The binder covered a patch on the S4 domain-containing protein YaaA, from the Terrabacteria group, made of two helical stretches and the glycine- and serine-rich loop between them, with a pair of strand tyrosines at one edge. This surface offered exposed backbone, hydrophobic side chains and a scattering of charges to an antibody Fv.

Target sequence: MKITTPYITLQQLLKLEGIVSSGGIVKAFLLEEKVYVNQERETRRGRKLYPGDHVTYDEYDLWIEAEEQHES

Starting design: VH: QVQLVESGPGLVQPSQSLSITCTVSGFSLSRSEIHWVRQSPGKGLEWLGVIVVSRFAEYNAAFISRLSITKDNSKSQVFFKMNSLQPNDTAVYYCDRFNYRGNYFDYWGQGTLVTVSA VL: DVLMTQSPLSLPVSLGDQASISCRSSQTLVDEFDINLFEWYLQKPGQSPKLLIYKLSNRAYGVPDRFSGSGSGTDFTLKISRVEAEDLGVYYCFQTAEQPLTFGGGTKLEIK

This is the structural model for those sequences.
């Protein structure tokens, strides 16, 4: 996943990927389901995800990447 | 064409269980979030619960002790089961597809009336 | 639970009139992107509810521009600039910001 901001939160990633759509449901989802950031279980919806971070859940395997710009 | 169709028993005796099947077509259930809503004269529209893409289900706290939502992606079916029905559970029950980009219910089933006899 | 309170419960109008329907929430409904997760549905007799307005002010596909949604904080309004016969029915507000997701009690738009 490519981002144009310095980071996105785990909640934002879940919603953008269509895994959980409503913010009201994300909290319960993270408490019940096994979402991993850099191979460690994460339950905080506000967890900041930076370029280089790795998120796994079920069949989702996502690397956070910065939008690259080429200097001339 | 996107369609959701609820199939239920019509009439339920008090204290019995309700089972409703939502059959979907025109889209992939495996990539979809399906919600359940009912409509009754006494309480209007009530959100009951949701099953998300991964089969995680979440329920309205008022119903959590007696409600179960599951699905079978290969059959394009979502299963709604509610235990211990009482007369005030008489309602039209809907299954709804949630549009995650727009954050709204973009398709509703026609609904199935469930009457709990006194 | 987020309480959604609609007023009036019944709104009698003449065709061609402007109509205004209120919904008040017990808390703000903005998400982390500062977007209002607030919607209007119309239910015509014998039909399922249908989406009218989403994210506060966006009209759903095929909804005429005589419908407009607005609001700020916890106060939300649906306006119909010139009521037509096809607009009659029950209007529901709805929020998706907090679990449980909750509807307003409905406002019946009917002919005087």
């Amino acid at each position: 996943m490519k981002i144009t901001t310095p980071y996105i939160t785990l909640q934002q990633l879940l919603k953008l990927e269509g895994i959980v759509s409503s913010g009201g449901i994300v909290k319960a989802f993270l408490l019940e389901e096994k979402v991993y950031v850099n191979q460690e279980r994460e339950t905080r919806r506000g967890r900041k995800l930076y370029p280089g971070d790795h998120v796994t859940y079920d069949e989702y395997d996502l690397w956070i990447e910065a939008e690259e710009q080429h200097e001339s | 064409q996107v369609q959701l169709v609820e199939s239920g028993p019509g009439l339920v005796q008090p204290s019995q269980s309700l089972s409703i099947t939502c059959t979907v077509s025109g889209f992939s259930l495996s990539r979809s979030e399906i919600h359940w809503v009912r409509q009754s004269p006494g309480k209007g529209l009530e959100w009951l619960g949701v099953i998300v893409v991964s089969r995680f289900a979440e329920y309205n706290a008022a119903f959590i002790s007696r409600l179960s939502i599951t699905k079978d992606n290969s059959k394009s079916q979502v299963f709604f089961k509610m235990n211990s029905l009482q007369p005030n559970d008489t309602a039209v029950y809907y299954c709804d597809r949630f549009n995650y980009r727009g954050n709204y219910f973009d398709y509703w089933g026609q609904g199935t009336l469930v009457t709990v006899s006194a | 639970d987020v309480l959604m309170t609609q007023s009036p419960l019944s709104l009698p109008v003449s065709l061609g009139d402007q109509a205004s329907i209120s919904c008040r929430s017990s808390q703000t409904l903005v998400d982390e992107f500062d977007i209002n997760l607030f919607e209007w549905y119309l239910q015509k007799p014998g039909q399922s509810p249908k989406l009218l307005i989403y994210k506060l002010s966006n009209r759903a596909y095929g909804v005429p521009d005589r419908f407009s949604g607005s609001g700020s904080g916890t106060d939300f309004t649906l306006k119909i600039s010139r009521v037509e016969a096809e607009d009659l029915g029950v209007y529901y507000c709805f929020q998706t910001a907090e679990q449980p997701l909750t509807f307003g009690g409905g406002t019946k738009l009917e002919i005087k």

Every structure and every verdict on binding here came from computation, not measurement. Binder residues carry H: or L: for the heavy or light chain and are numbered sequentially along each, while target residues have no prefix.

In the starting design, H:E33 hydrogen-bonded to S21 in the target's loop. CDR-H2 lay against the helix bearing I25, A28 and F29, and CDR-L1 met the other helix at Q11, Q12 and K15. Each variant was built on, and compared with, the best design so far, called the baseline.

## Variant 1: H:F56Y

Predicted binding after H:F56Y was on par with that of the baseline. In CDR-H2, the phenylalanine rested against A28, F29, E32 and E33, around the end of a target helix. Tyrosine kept all of these but A28, and its added hydroxyl found no hydrogen bond with the target. The substitution was not kept.

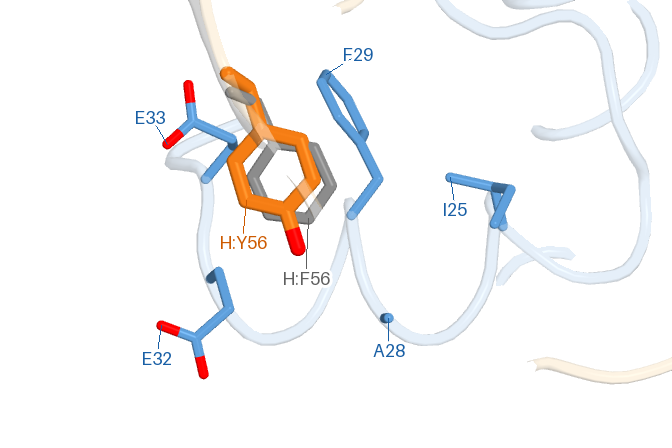
H:F56Y beside I25, A28, F29, E32 and E33, with the old side chain in gray, the new one in orange and target residues in blue. Only one of the repeated predictions is pictured each time, with dashes for its possible hydrogen bonds; some don't hold up in repeat predictions, and the text doesn't count them.

## Variant 2: L:F33M

Per the model, L:F33M probably did not alter affinity for the target. This CDR-L1 phenylalanine leaned on Q12, whereas the flexible methionine only grazed it. Elsewhere, L:Q99 picked up contact with I25. The baseline stayed as it was.

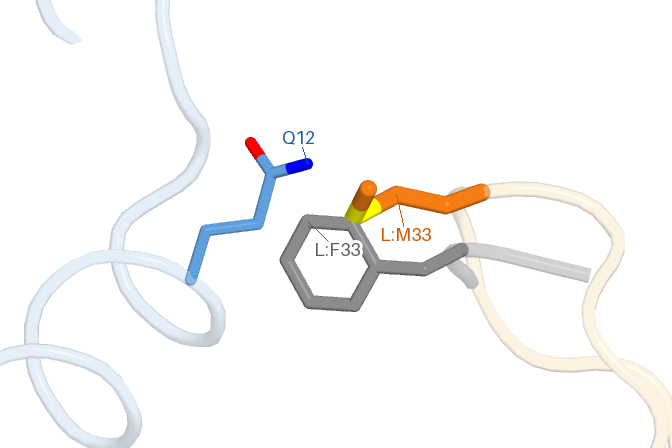
L:F33M next to target residue Q12.

## Variant 3: L:F33S

With L:F33S, computed binding came out about equal to the baseline. Serine, far smaller and more polar than phenylalanine, hardly reached Q12. Together with the methionine result, this suggested that the ring's contact with Q12 contributed little. The phenylalanine remained.

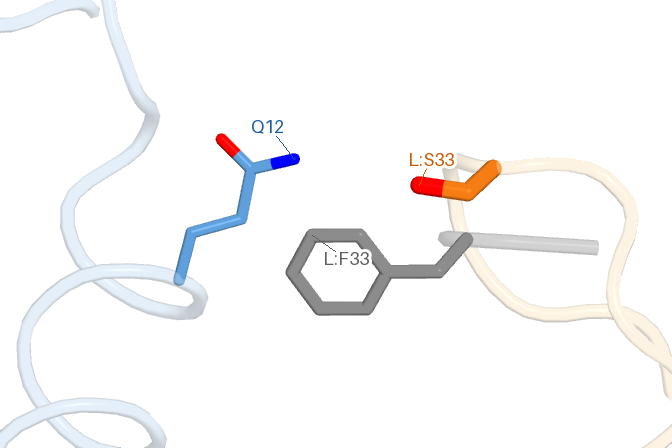
L:F33S, shown with Q12 of the target.

## Variant 4: H:Y100A

In this binder, H:Y100A was predicted to leave binding about the same. The CDR-H3 tyrosine sat against G18 in the target's loop, and alanine held that contact with just a methyl group. H:S54 also gained a hydrogen bond to target E33. The large ring appeared dispensable, but the substitution was not carried forward.

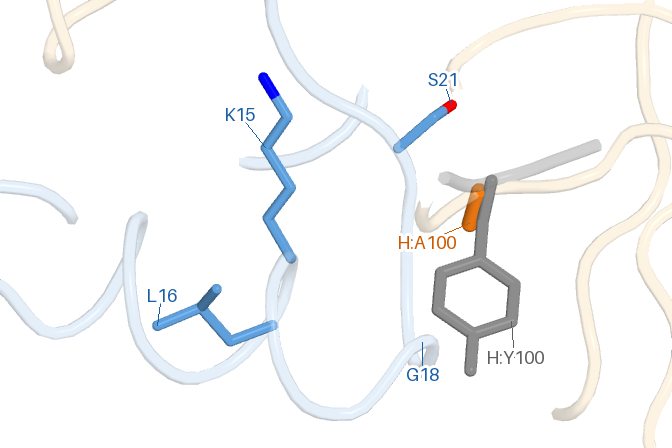
H:Y100A near K15, L16, G18 and S21.

## Variant 5: H:V53H/H:Y100F

Grafting H:V53H/H:Y100F onto the baseline left its modelled grip essentially unchanged. In CDR-H2, H:V53 had only skimmed G18, I19 and Y60, while histidine settled against I19 and Y60 and hydrogen-bonded to the latter. H:F100 touched S21 as well as G18, and L:E32 reached T9.

Meanwhile, H:V52 lost F29 and H:F56 lost A28. The gains and losses may have cancelled, and neither substitution was kept.

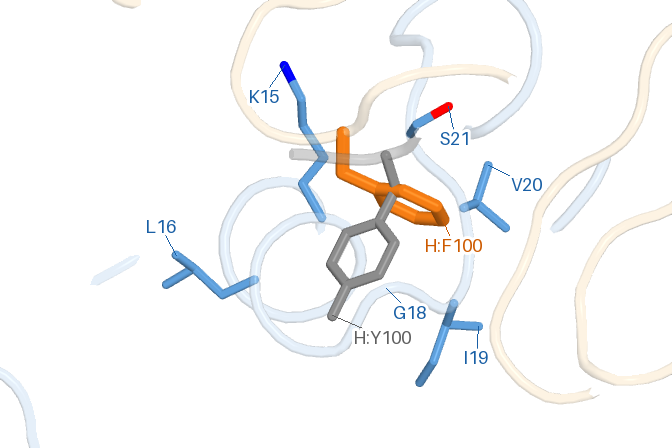
H:Y100F with K15, L16 and the loop from G18 to S21.

## Variant 6: L:E98D

After L:E98D, predicted binding was level with the baseline. This CDR-L3 glutamate made only glancing contact with G24, as did the shorter aspartate, while H:V52 gained contact with V20. Keeping the charge at such a lightly engaged position plausibly changed little, and the glutamate stayed.

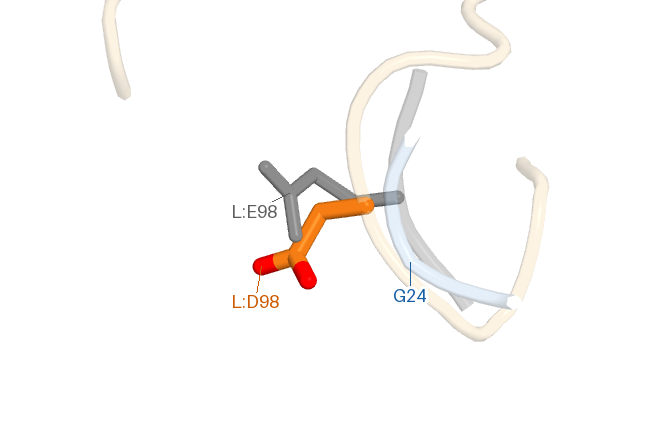
L:E98D near target residue G24.

## Variant 7: H:V50S/H:F56S

According to the model, H:V50S/H:F56S probably lowered affinity by a large margin. H:V50 had covered I25, and H:F56 had lain across A28, F29, E32 and E33. With serines at both positions, the binder could not be placed reliably on the target, so there were no new contacts to interpret.

Stripping hydrophobic bulk from the side of CDR-H2 facing the helix was a likely cause, though the two effects could not be separated. Both substitutions were dropped.

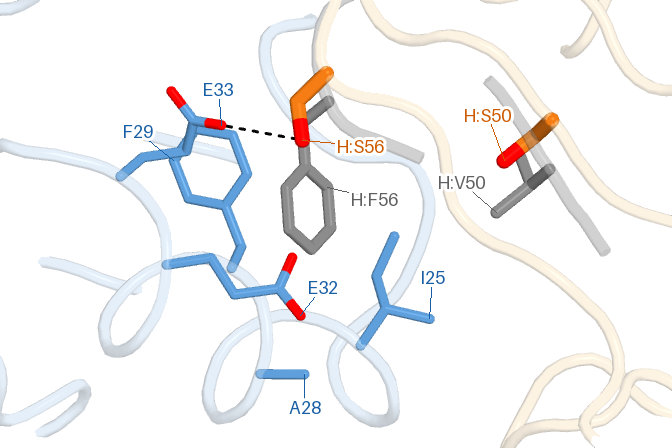
H:V50S and H:F56S with I25, A28, F29, E32 and E33.

## Variant 8: H:Y100S

With H:Y100S, predicted binding came out close to the baseline. Serine gave up the tyrosine's contact with G18 and merely brushed S21, while H:V52 came away from F29 and H:F56 from A28. Tolerance of both alanine and serine implied that this position bore little load in the starting design, which remained the baseline.

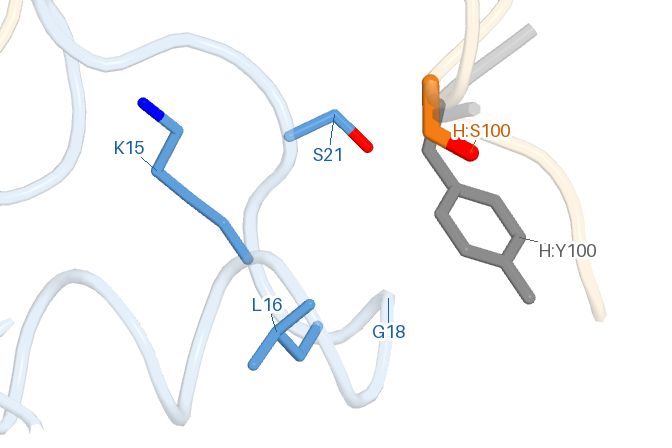
H:Y100S alongside K15, L16, G18 and S21.

## Variant 9: H:F56W

In this binder, H:F56W greatly boosted predicted binding. Tryptophan preserved the phenylalanine's contacts with A28, F29, E32 and E33 and added a hydrogen bond to E32, although H:V52 lost touch with F29.

An indole offers a broader surface than a phenyl ring, plus an NH that can donate a hydrogen bond. That combination probably suited a site where hydrophobic residues adjoined glutamates. Tyrosine also carries a donor but had made no such bond, so geometry seemed to matter. This variant became the baseline.

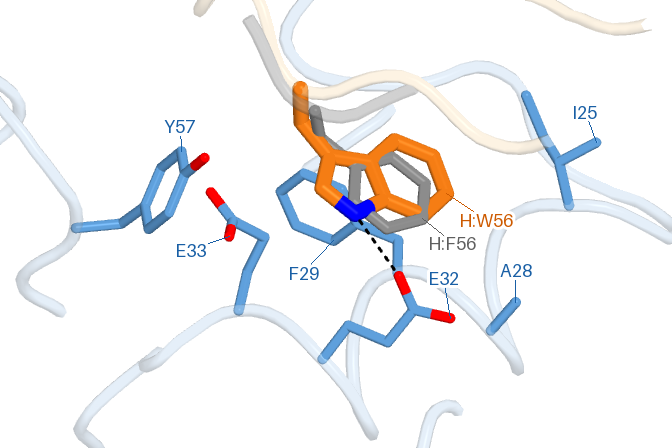
H:F56W among I25, A28, F29, E32, E33 and Y57.

## Variant 10: H:Y100H/H:N103D

Adding H:Y100H/H:N103D to the baseline improved its computed grip on the target. In the tryptophan-bearing design, H:Y100 had touched G18 and S21 and hydrogen-bonded to K15 and the backbone of G18. Histidine kept the packing without those bonds. Further along CDR-H3, H:N103 had scarcely engaged K15 or S22, whereas aspartate formed a salt bridge with K15 and a hydrogen bond to S22.

Aspartate is nearly the same shape as asparagine but brings a negative charge to meet the lysine. That was a plausible source of the gain, although neither substitution was tested alone. Both entered the baseline.

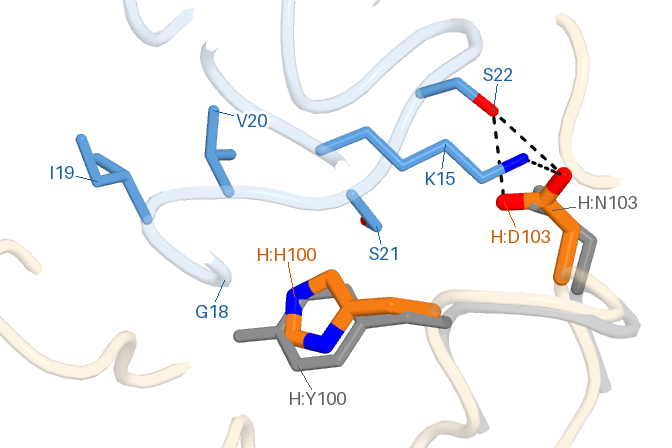
H:Y100H and H:N103D with K15 and the loop from G18 to S22.

## Variant 11: H:S54Y/H:D103E

Predicted binding after H:S54Y/H:D103E was far worse than that of the baseline. In CDR-H2, H:S54 had hydrogen-bonded to Y57. Tyrosine lost that bond while spreading over I19, Y57, D58 and Y60. The longer H:E103 retained the salt bridge with K15 but not the bond to S22. Elsewhere, packing was gained at Q11, S21 and S22, and L:Q99 lost G24.

The added contact apparently could not replace well-placed hydrogen bonds from short side chains, though either substitution might have been responsible. Neither was kept.

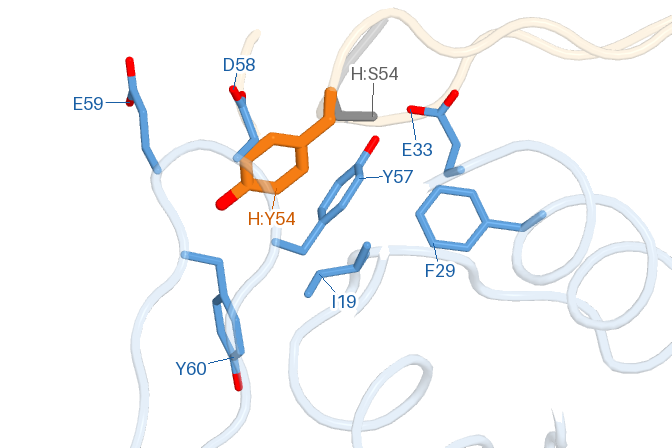
H:S54Y near I19, Y57, D58 and Y60.

## Variant 12: L:E32D

Per the model, L:E32D probably made little difference to affinity. The shorter acid preserved this CDR-L1 position's hydrogen bond to Q11 and added a salt bridge with R45. Surface ion pairs often repay little more than the cost of shedding water, which may be why this one brought no clear benefit. The baseline kept its glutamate.

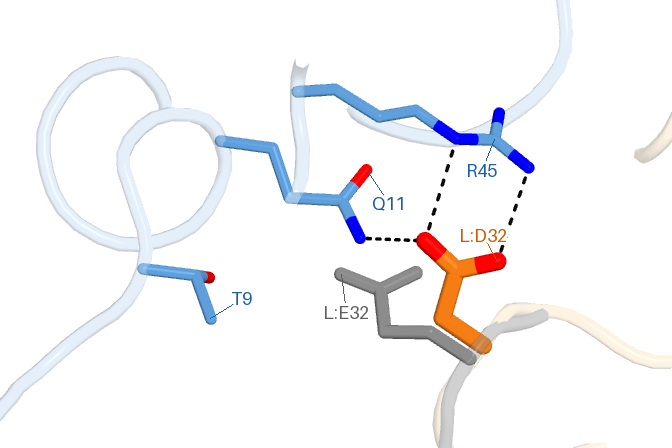
L:E32D with T9, Q11 and R45.

## Variant 13: L:A97R/L:Q99F

With L:A97R/L:Q99F, modelled binding came out much weaker than for the baseline. In CDR-L3, L:A97 had shared a backbone-to-backbone hydrogen bond with G24, and L:Q99 had rested on the same glycine. In the variant, L:F99 made a backbone bond to G24, while L:R97 lost its own and brought a positive charge close to R45.

Charge repulsion and a disturbed fit around G24 were both possible causes. L:E32 gained a salt bridge with R45 and L:F33 reached T9, but the variant was discarded.

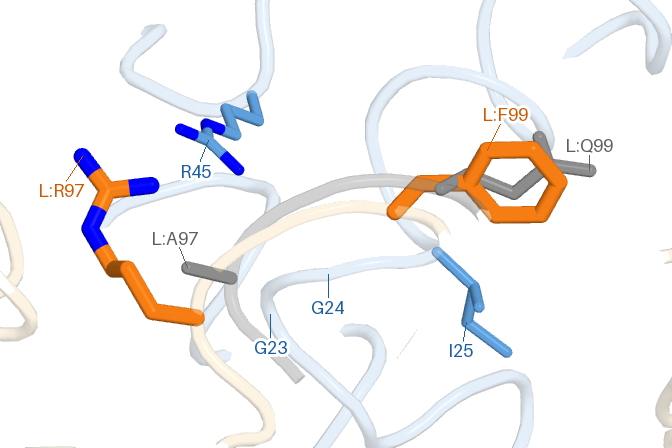
L:A97R and L:Q99F beside G23, G24, I25 and R45.

## Variant 14: H:D103H/L:L101W

In this binder, H:D103H/L:L101W sharply reduced predicted binding. Histidine surrendered the aspartate's links to K15 and S22 and found no stable partner. In CDR-L3, L:L101 had lain against I25, but the bulkier tryptophan met S21 instead.

The binder also shifted on the target. H:E33 lost its bond to the S21 backbone, H:V50 left I25, and H:W56 lost its bond to E32. New contacts from H:E58 to S21 and I25, and from H:H100 to the L16 backbone, seemingly did not compensate. Lost charge, added bulk or both could have driven the shift, and the baseline stood.

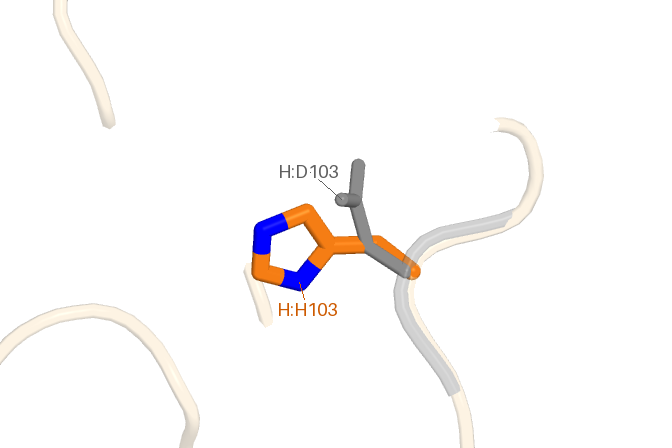
H:D103H with the old binder laid onto the new pose, and no target residue near enough to be drawn.

## Variant 15: H:V53N/H:A57R

Grafting H:V53N/H:A57R onto the baseline greatly loosened its predicted grip. Where valine had made only faint contact, asparagine nestled against I19 and hydrogen-bonded to Y60 and the backbone of G18. Also in CDR-H2, H:R57 hardly reached E32, much like the alanine before it. H:F98 gained S22 and L:F33 gained T9, while L:Q99 lost G24. These contacts did not explain so large a drop. Neither substitution was retained.

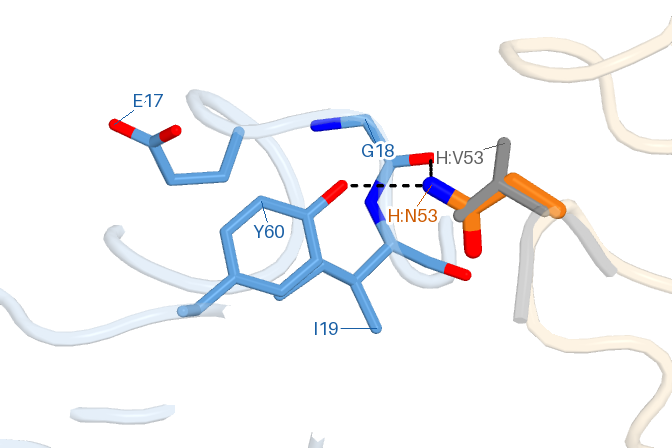
H:V53N with E17, G18, I19 and Y60.

## Variant 16: H:E33S/L:A97M

Computed binding after H:E33S/L:A97M fell far below that of the baseline. H:E33 in CDR-H1 had held S21 through hydrogen bonds, including to its backbone, and L:A97 had bonded to the backbone of G24. The variant yielded no trustworthy arrangement of the complex.

A short, neutral serine was unlikely to reproduce the glutamate's hold on the loop. Still, as in variant 13, a larger residue had also replaced L:A97, so the blame could not be assigned. The pair was set aside.

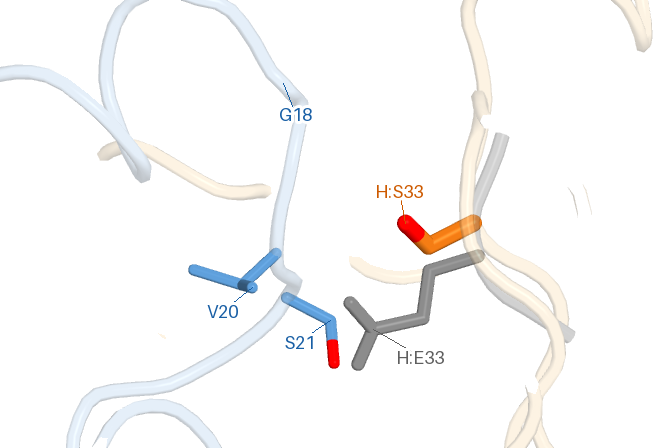
H:E33S near G18, V20 and S21.

## Variant 17: H:W56F/L:Q99T

Per the model, H:W56F/L:Q99T probably lowered affinity a great deal. Returning to phenylalanine preserved contact with A28, F29, E32 and E33 but removed the tryptophan's hydrogen bond to E32 and its reach to I25. L:T99 kept the glutamine's contact with G24 and added I25.

Since variant 9 had isolated the opposite change at H:56, the reversion was the likelier cause, though the threonine was never tested alone. The baseline was unchanged.

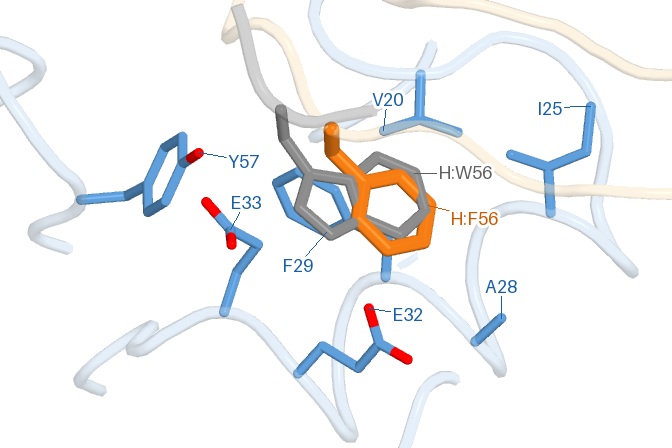
H:W56F with I25, A28, F29, E32 and E33.

## The final design and its lessons

The best design overall was variant 10, carrying H:F56W/H:Y100H/H:N103D. It was predicted to bind far better than the starting design, and its interface was modelled with confidence.

Final design: VH: QVQLVESGPGLVQPSQSLSITCTVSGFSLSRSEIHWVRQSPGKGLEWLGVIVVSRWAEYNAAFISRLSITKDNSKSQVFFKMNSLQPNDTAVYYCDRFNHRGDYFDYWGQGTLVTVSA VL: DVLMTQSPLSLPVSLGDQASISCRSSQTLVDEFDINLFEWYLQKPGQSPKLLIYKLSNRAYGVPDRFSGSGSGTDFTLKISRVEAEDLGVYYCFQTAEQPLTFGGGTKLEIK

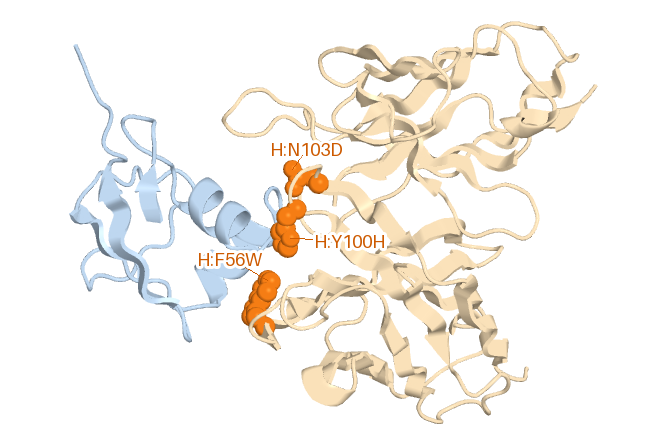
The whole final complex, with the target in pale blue, the binder in pale orange and the side chains changed by H:F56W/H:Y100H/H:N103D as orange spheres.

Above all, the predictions favored tryptophan at H:56, covering the surface from I25 to E33 and hydrogen-bonding to E32. They also favored aspartate at H:103, a short acid that engaged both K15 and S22, with the caveat that it arrived alongside H:H100. Around these, the best design retained H:E33 to hold S21, a small hydroxyl at H:S54 for Y57, moderately sized hydrophobic residues at H:V50 and L:L101 for I25, and a compact L:A97 whose backbone met G24. Support for those choices came only from contacts and paired substitutions.

L:F33 and, in the starting design, H:Y100 tolerated very different side chains, and either acid served at L:32 and L:98. The predictions disfavored variants that stripped hydrophobic cover from the I25 helix, put positive charge near R45, crowded CDR-L3 with bulky residues, or gave up hydrogen bonds to S21 and S22, even when new contacts appeared elsewhere.